# Designing a minibinder against a Katanobacteria methyltransferase domain

A proline, flanked by threonine and leucine, sits in a loop between two strands of the target, a methyltransferase type 11 domain-containing protein from Katanobacteria. The binder is an 88-residue minibinder with three helices. All structures and binding effects described here are computed, and none has been measured.

Target sequence: MKHLFKNSLSIYEYFVDYLLRKYLRKTTEVFDCGCGNGDHTSIAKRYSNKVTGGDFVNFLNPKYDIEFRKISEGYYGNKNEFDVVISFDVIEHVKDPHLYLKMLADIVKSGGVIIIGTPNRLRLSNKIIELIHGKITFPRNLGYHLESGGEIIHIQEFTMPELIDLGKGVPGLKVVEKLSGFLGLYTPLGALGIKSTGQHSLIKFAQHLFIVYNVTK

Starting binder sequence: MEEKELKKFKKELLKQAIEQAKGAEKYLEKLKEKNPEYAKTYVKDSLKQVNKFMKALAKGDKELKKLYDKAFEIYRKAFEKAEKKLKQ

This is the structural model for those sequences.
Amino acid sequence: MKHLFKNSLSIYEYFVDYLLRKYLRKTTEVFDCGCGNGDHTSIAKRYSNKVTGGDFVNFLNPKYDIEFRKISEGYYGNKNEFDVVISFDVIEHVKDPHLYLKMLADIVKSGGVIIIGTPNRLRLSNKIIELIHGKITFPRNLGYHLESGGEIIHIQEFTMPELIDLGKGVPGLKVVEKLSGFLGLYTPLGALGIKSTGQHSLIKFAQHLFIVYNVTK
Amino acid sequence: MEEKELKKFKKELLKQAIEQAKGAEKYLEKLKEKNPEYAKTYVKDSLKQVNKFMKALAKGDKELKKLYDKAFEIYRKAFEKAEKKLKQ
């Protein structure tokens, strides 16, 4: 394959699209918690007409035409407001992930879902870093990313078993799908690896974790 | 069994690194157009990083070492050409 110079956003968008195609319909009320500039929120708009992006500050790119909602530590939305809540690249920045997941569950209707995406602590690049530089500790500064623009600080990183256990700690949540994606390495020149949807024998070293919880109240 | 599957995966990554290296000059030219000063620093850091990752992938295996040597040589040539162009 000659075109492996894809940035992480392109590969990430593939997995986001794969999941959202399954769970979203035109009338699905969707909340993107931690929407940022709206890149993955805009993918939800391919499938639903009722998409709201939420963040502490409105950084939405106007080209996406996304409804914005300001969130705070005590308020993400009204109880039972949404059919689907998505949260991508947020939970690794959160001090209390159990409370965070509980607050997401609060705003989801009974029978709805929460979709979480987060980097895998066991990803191949972390394994290589540990072989070269020793144990990785948290909080962790991942440095400045030219293409994403800004410092990235992870308070913690999760494994898939830890995400499963996190859901067990929130009443009414049940894991209904697990997806580990992109078995490979991001390099400064692009990505090396294979897209994988969870069946490879080495999938525990995939870059991205996605988990879907069903909410029953 | 995991060792056999791991070697197959490492081999695939190194083969992809060879293909990436063949396109590196064009990619670096596009980066120069976007931000010339970043391109100068990025070229040096990128070669160093790619070498570390590919060397780690090939450690302890003669077949993988051959793939690593090929990928690194192509990368080195592409980066030297890109550095020459960046000097005006």

Each candidate carries mutations in the template, the best binder so far, and is compared with it.

## 1. Q16M

Predicted binding strength for Q16M seems level with the template. In binder helix 1, Gln16 hydrogen-bonds to the backbone of target Gly193, whereas methionine lies against Gly193 and Leu192. Nonpolar contact may offset the lost bond. The template stays.

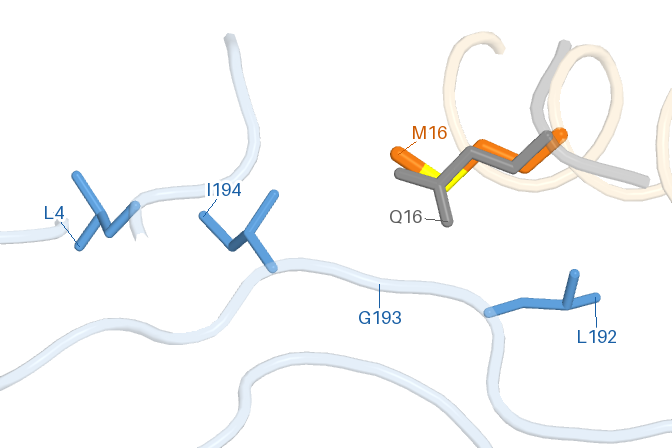
Q16M near target Leu192 and Gly193, with the old side chain gray, the new one orange and target residues blue. In every panel, a dashed line is a polar contact in that particular model; the text follows the consensus of the predictions, so the two can differ.

## 2. Q49I/V50I/F53L

The computed change in binding for Q49I/V50I/F53L is an increase. In binder helix 2, Ile49 keeps glutamine's contact with target Pro188, and Ile50 reaches that proline where valine had no lasting contact. Leu53 meets target Thr187, whereas phenylalanine met Ile128. Binder Glu2 also gains a salt bridge to target Lys204. Aliphatic chains plausibly suit the proline ring, though no single mutation can be credited. This becomes the template.

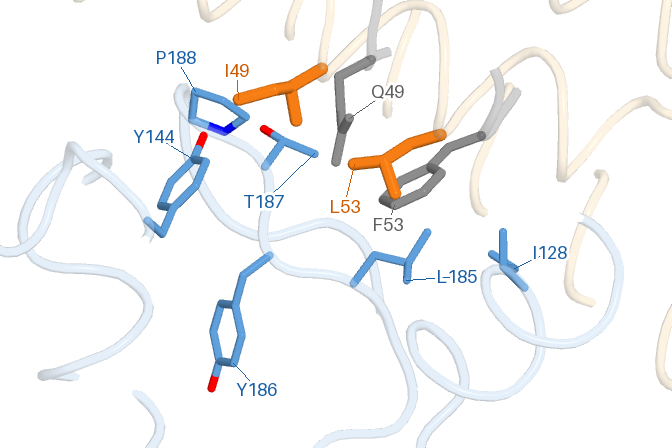
F53L and Q49I with target Ile128, Thr187 and Pro188.

## 3. Y42W

The Y42W variant is predicted to bind about as tightly as the template. Binder Tyr42, in helix 2, touches target Leu146 and Pro188 and hydrogen-bonds to the proline's backbone. Tryptophan loses that bond and exchanges Leu146 for Leu189, apparently an even trade. Tyrosine stays.

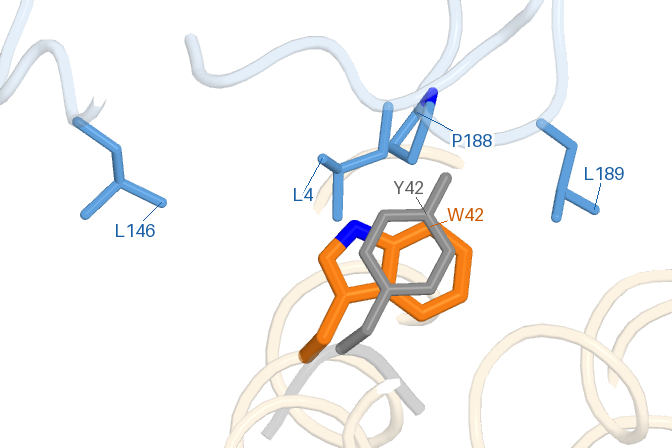
Y42W with target Leu146, Pro188 and Leu189.

## 4. Y42F

For this binder, Y42F is predicted to help binding. Phenylalanine also gives up the hydrogen bond and Leu146, resting on target His3, Pro188 and Leu189. A compact ring without a polar group may suit this loop better than tyrosine or tryptophan. Phe42 joins the template.

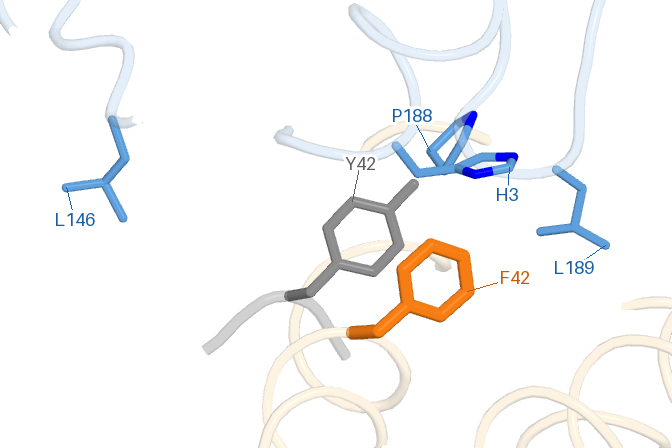
Y42F with target His3, Leu146, Pro188 and Leu189.

## 5. A56K

Modelled binding strength for A56K seems far lower than for the template. Binder Ala56, in helix 2, sits against target Ile128, which lysine only grazes. Binder Glu2 and Phe9 also lose contact with target Phe205 and Gly184, respectively. A long, charged chain probably fits this nonpolar spot poorly, and it is dropped.

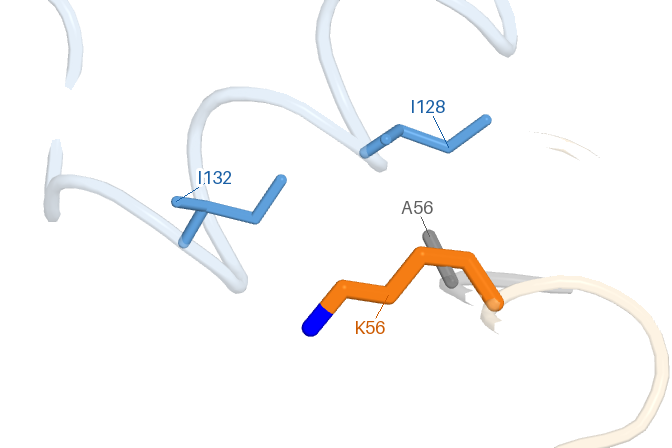
A56K with target Ile128 and Ile132.

## 6. L57E

The predicted change in binding for L57E is a large decrease. Binder Leu57, in helix 2, contacts target Ile128 and Leu185, while glutamate meets Leu131 instead. The binder shifts, pulling its Ser46 and Ile49 off target Pro188. Burying a carboxylate among hydrocarbon side chains is likely too costly. Leucine stays.

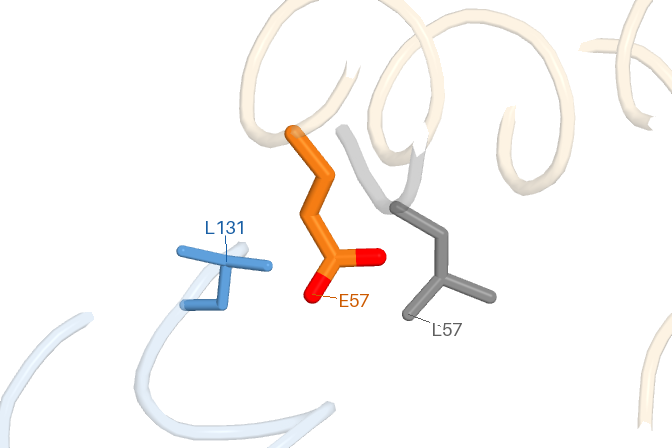
L57E near target Leu131, with the old binder overlaid on the new pose.

## 7. E3K/E29D/S46G

The E3K/E29D/S46G variant is expected to bind less tightly than the template. Binder positions 3 and 29, in helix 1, have no persistent target contact before or after. In helix 2, Ser46 rests on target Pro188, which glycine hardly reaches. That loss could explain the decline, but the mutations are not tested separately. None is kept.

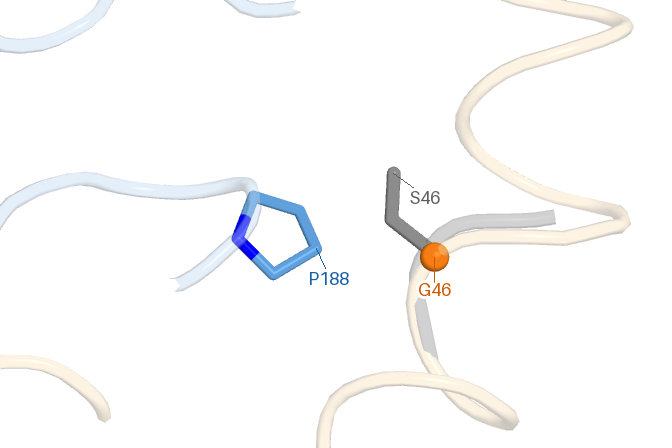
S46G beside target Pro188.

## 8. A17M/Y75F

A17M/Y75F is predicted to hinder binding. In binder helix 1, Met17 turns alanine's marginal contact with target Leu192 into a fuller one. In helix 3, either ring at position 75 only brushes target Leu189. The contacts do not explain the decline, and the template stands.

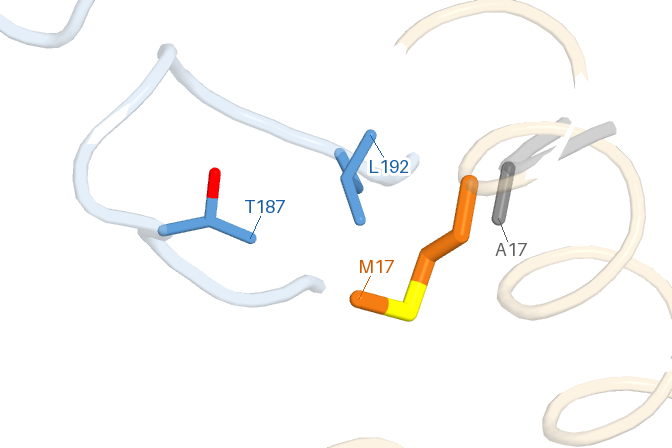
A17M with target Thr187 and Leu192.

## 9. Q16Y/M54W

Predicted binding strength for Q16Y/M54W seems far below the template's. Binder Tyr16 abandons target Gly193 for Met1, Lys2 and His3, hydrogen-bonding to the Met1 backbone. In helix 2, Trp54 keeps methionine's contact with target Leu192 and adds Leu185 and Thr187. Either large ring may disturb the fit despite the new contacts. Both are discarded.

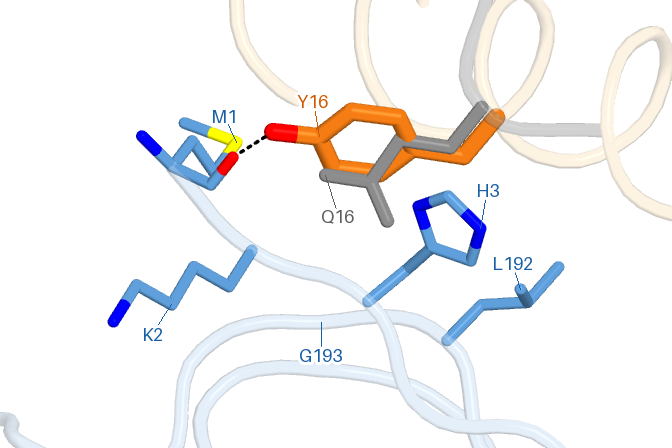
Q16Y with target Met1, Lys2, His3, Leu192 and Gly193.

## 10. E2R

The computed change in binding for E2R is negligible. Binder Glu2, at the start of helix 1, forms a salt bridge with target Lys204 and touches Phe205. Arginine loses both and brings a like charge near the lysine, suggesting that this pairing contributes little. Glutamate stays.

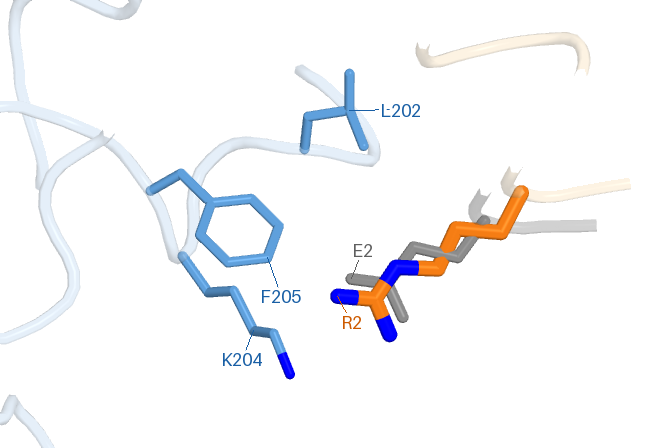
E2R with target Leu202, Lys204 and Phe205.

## 11. Q16I/K59P

The Q16I/K59P variant is predicted to bind far less tightly than the template. In the template, Gln16 bonds to target Gly193 and the loop residue Lys59 touches target Leu131. The variant has no reliable bound arrangement, so its contacts are unknown. Branched isoleucine or backbone-restricting proline could be responsible. Neither is kept.

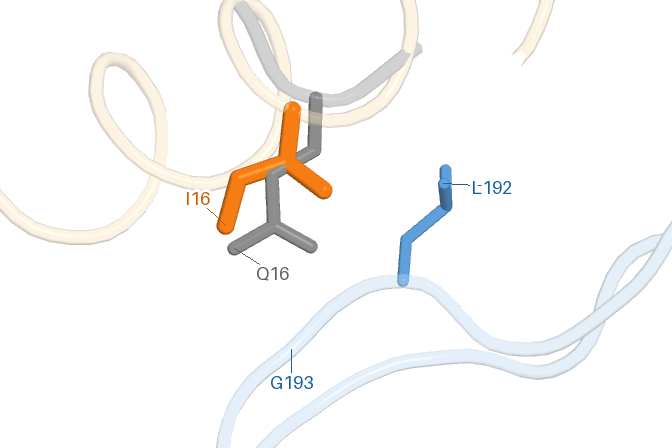
Q16I near target Leu192 and Gly193, overlaid on the earlier design's pose.

## 12. Q16Y/Q20Y/I50W

For this binder, Q16Y/Q20Y/I50W is predicted to hinder binding severely. Binder Gln20, in helix 1, normally hydrogen-bonds to target Thr187 and the Gly190 backbone while touching Leu189 and Leu192. The mutations also replace Gln16 at target Gly193 and Ile50 at target Pro188. The variant cannot be placed with confidence, perhaps because the rings crowd the loop. The template is unchanged.

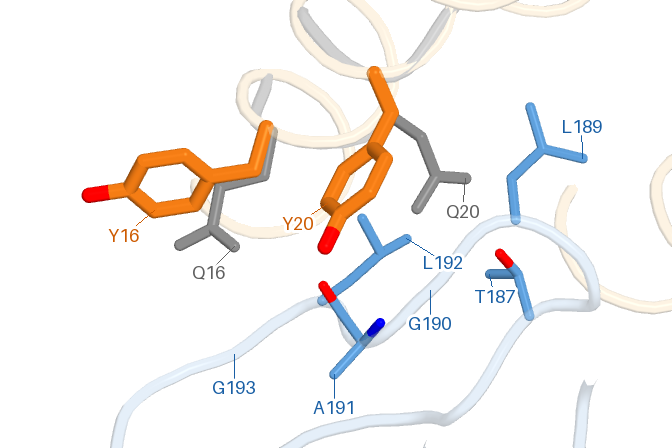
Q20Y and Q16Y near target Thr187 and Leu189 through Gly193, overlaid on the earlier design's pose.

## 13. Q16M

Modelled binding strength for Q16M again seems level, now on the template carrying the helix 2 mutations. As before, methionine trades the hydrogen bond to target Gly193 for nonpolar contact that extends to Leu192. Glutamine stays.

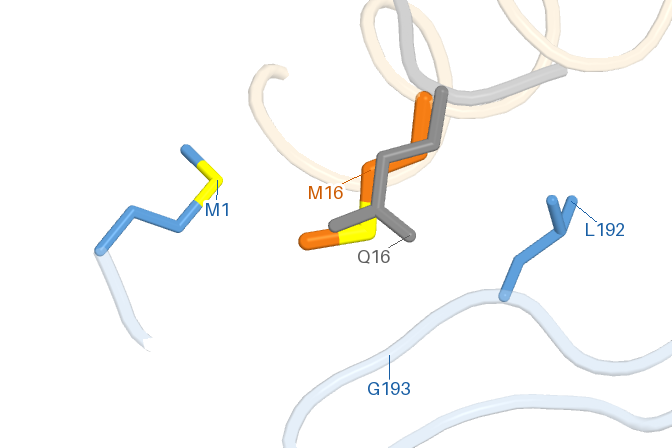
Q16M with target Met1, Leu192 and Gly193.

## 14. S46Y/Y75M

The predicted change in binding for S46Y/Y75M is a large decrease. Binder Tyr46 spreads over target Thr187, Pro188 and Leu189, where serine met only the proline, and Met75 loses tyrosine's faint touch on Leu189. The binder shifts, and its helix 1 loses contacts with target Gly184, Leu202 and Phe205. The ring at position 46 may wedge it out of place, though Met75 could contribute. Both are dropped.

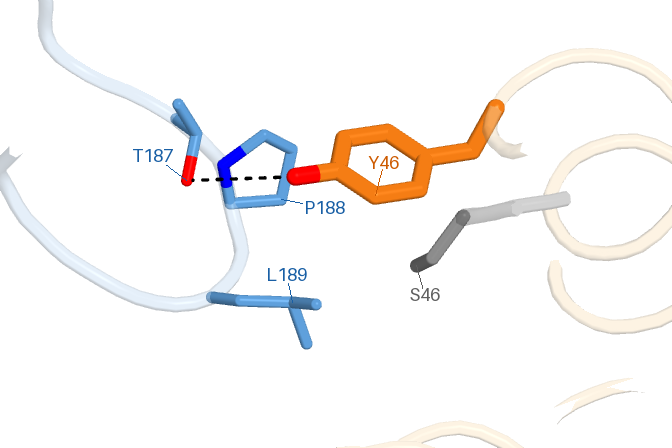
S46Y with target Thr187, Pro188 and Leu189.

## 15. Q16M/A56G

The Q16M/A56G variant is predicted to bind more tightly than the template. Binder Met16 again covers target Leu192 and Gly193. Gly56 skims target Ile128, Ile132 and Leu131, where alanine pressed on Ile128, and binder Phe9 exchanges target Leu124 for Ile194. Since Q16M alone is neutral, the gain points to A56G or the combination. Tight space at position 56 would also fit the lysine result. Both mutations enter the template.

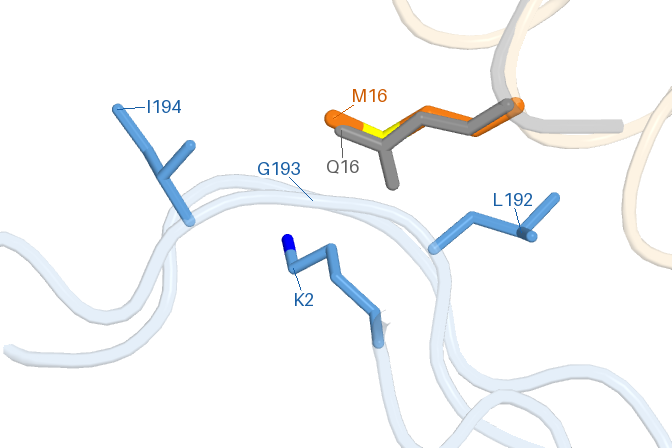
Q16M with target Lys2, Leu192, Gly193 and Ile194.

## 16. K32G

K32G is expected to be binding-neutral. Neither lysine nor glycine at this position in binder helix 1 keeps contact with the target, which probably explains the indifference. Lysine stays.

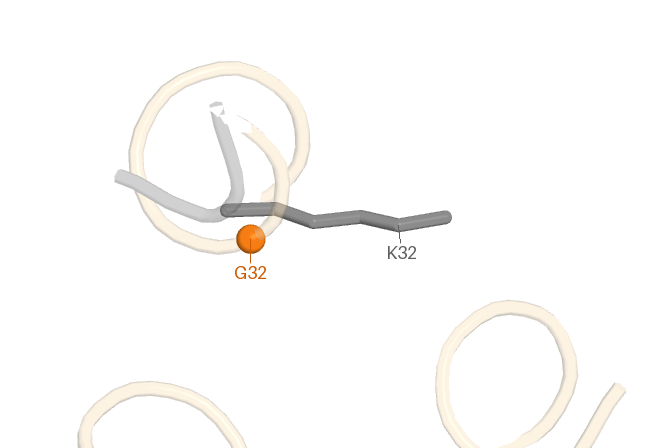
K32G, with no target residue near enough to draw.

## 17. F42L/I49L

Predicted binding strength for F42L/I49L seems lower than for the template. Binder Leu42 retains target Pro188 but loses phenylalanine's contact with Leu189, while position 49 touches Pro188 either way. The missing ring is a plausible cause, though the mutations are not separated. Neither is kept.

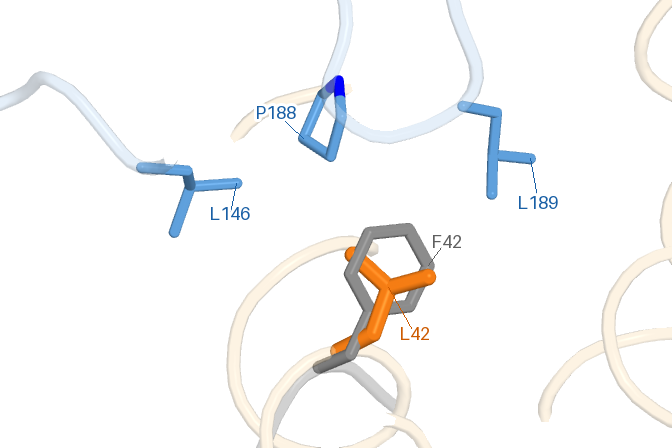
F42L with target Leu146, Pro188 and Leu189.

## What this target wants

The best design is candidate 15, carrying Q16M, Y42F, Q49I, V50I, F53L and A56G. It has a confidently modelled interface and is predicted to bind far better than the starting binder.

Final binder sequence: MEEKELKKFKKELLKMAIEQAKGAEKYLEKLKEKNPEYAKTFVKDSLKIINKLMKGLAKGDKELKKLYDKAFEIYRKAFEKAEKKLKQ

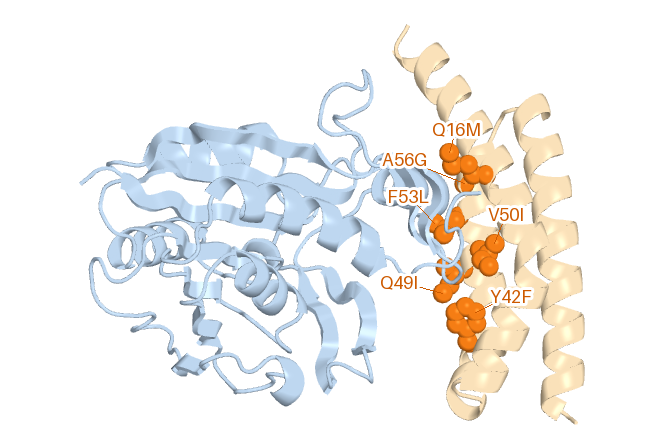
The final complex, with the target pale blue, the binder pale orange and side chains that differ from the start as orange spheres.

The predictions favor a close, mostly nonpolar fit around target Pro188 and Leu189. Binder Phe42, Ile49, Ile50 and the small Ser46 surround the proline, while Tyr27, Tyr75 and Phe79 meet the leucine. Position 42 does best with an unsubstituted phenyl ring.

Along the target's strands, binder Phe9, Leu13, Met16 and Leu53 supply hydrophobic contact, and Gln20 hydrogen-bonds to target Thr187 and Gly190. Near target Ile128, the predictions favor leucine at binder position 57 and a minimal side chain at 56. The salt bridge from binder Glu2 appears dispensable.

The clearest thing to avoid is lysine at binder position 56 or glutamate at 57. Large aromatics at 16, 20, 46, 50 and 54, and isoleucine at 16 with proline at 59, also accompany steep predicted losses, although each is seen only in combination.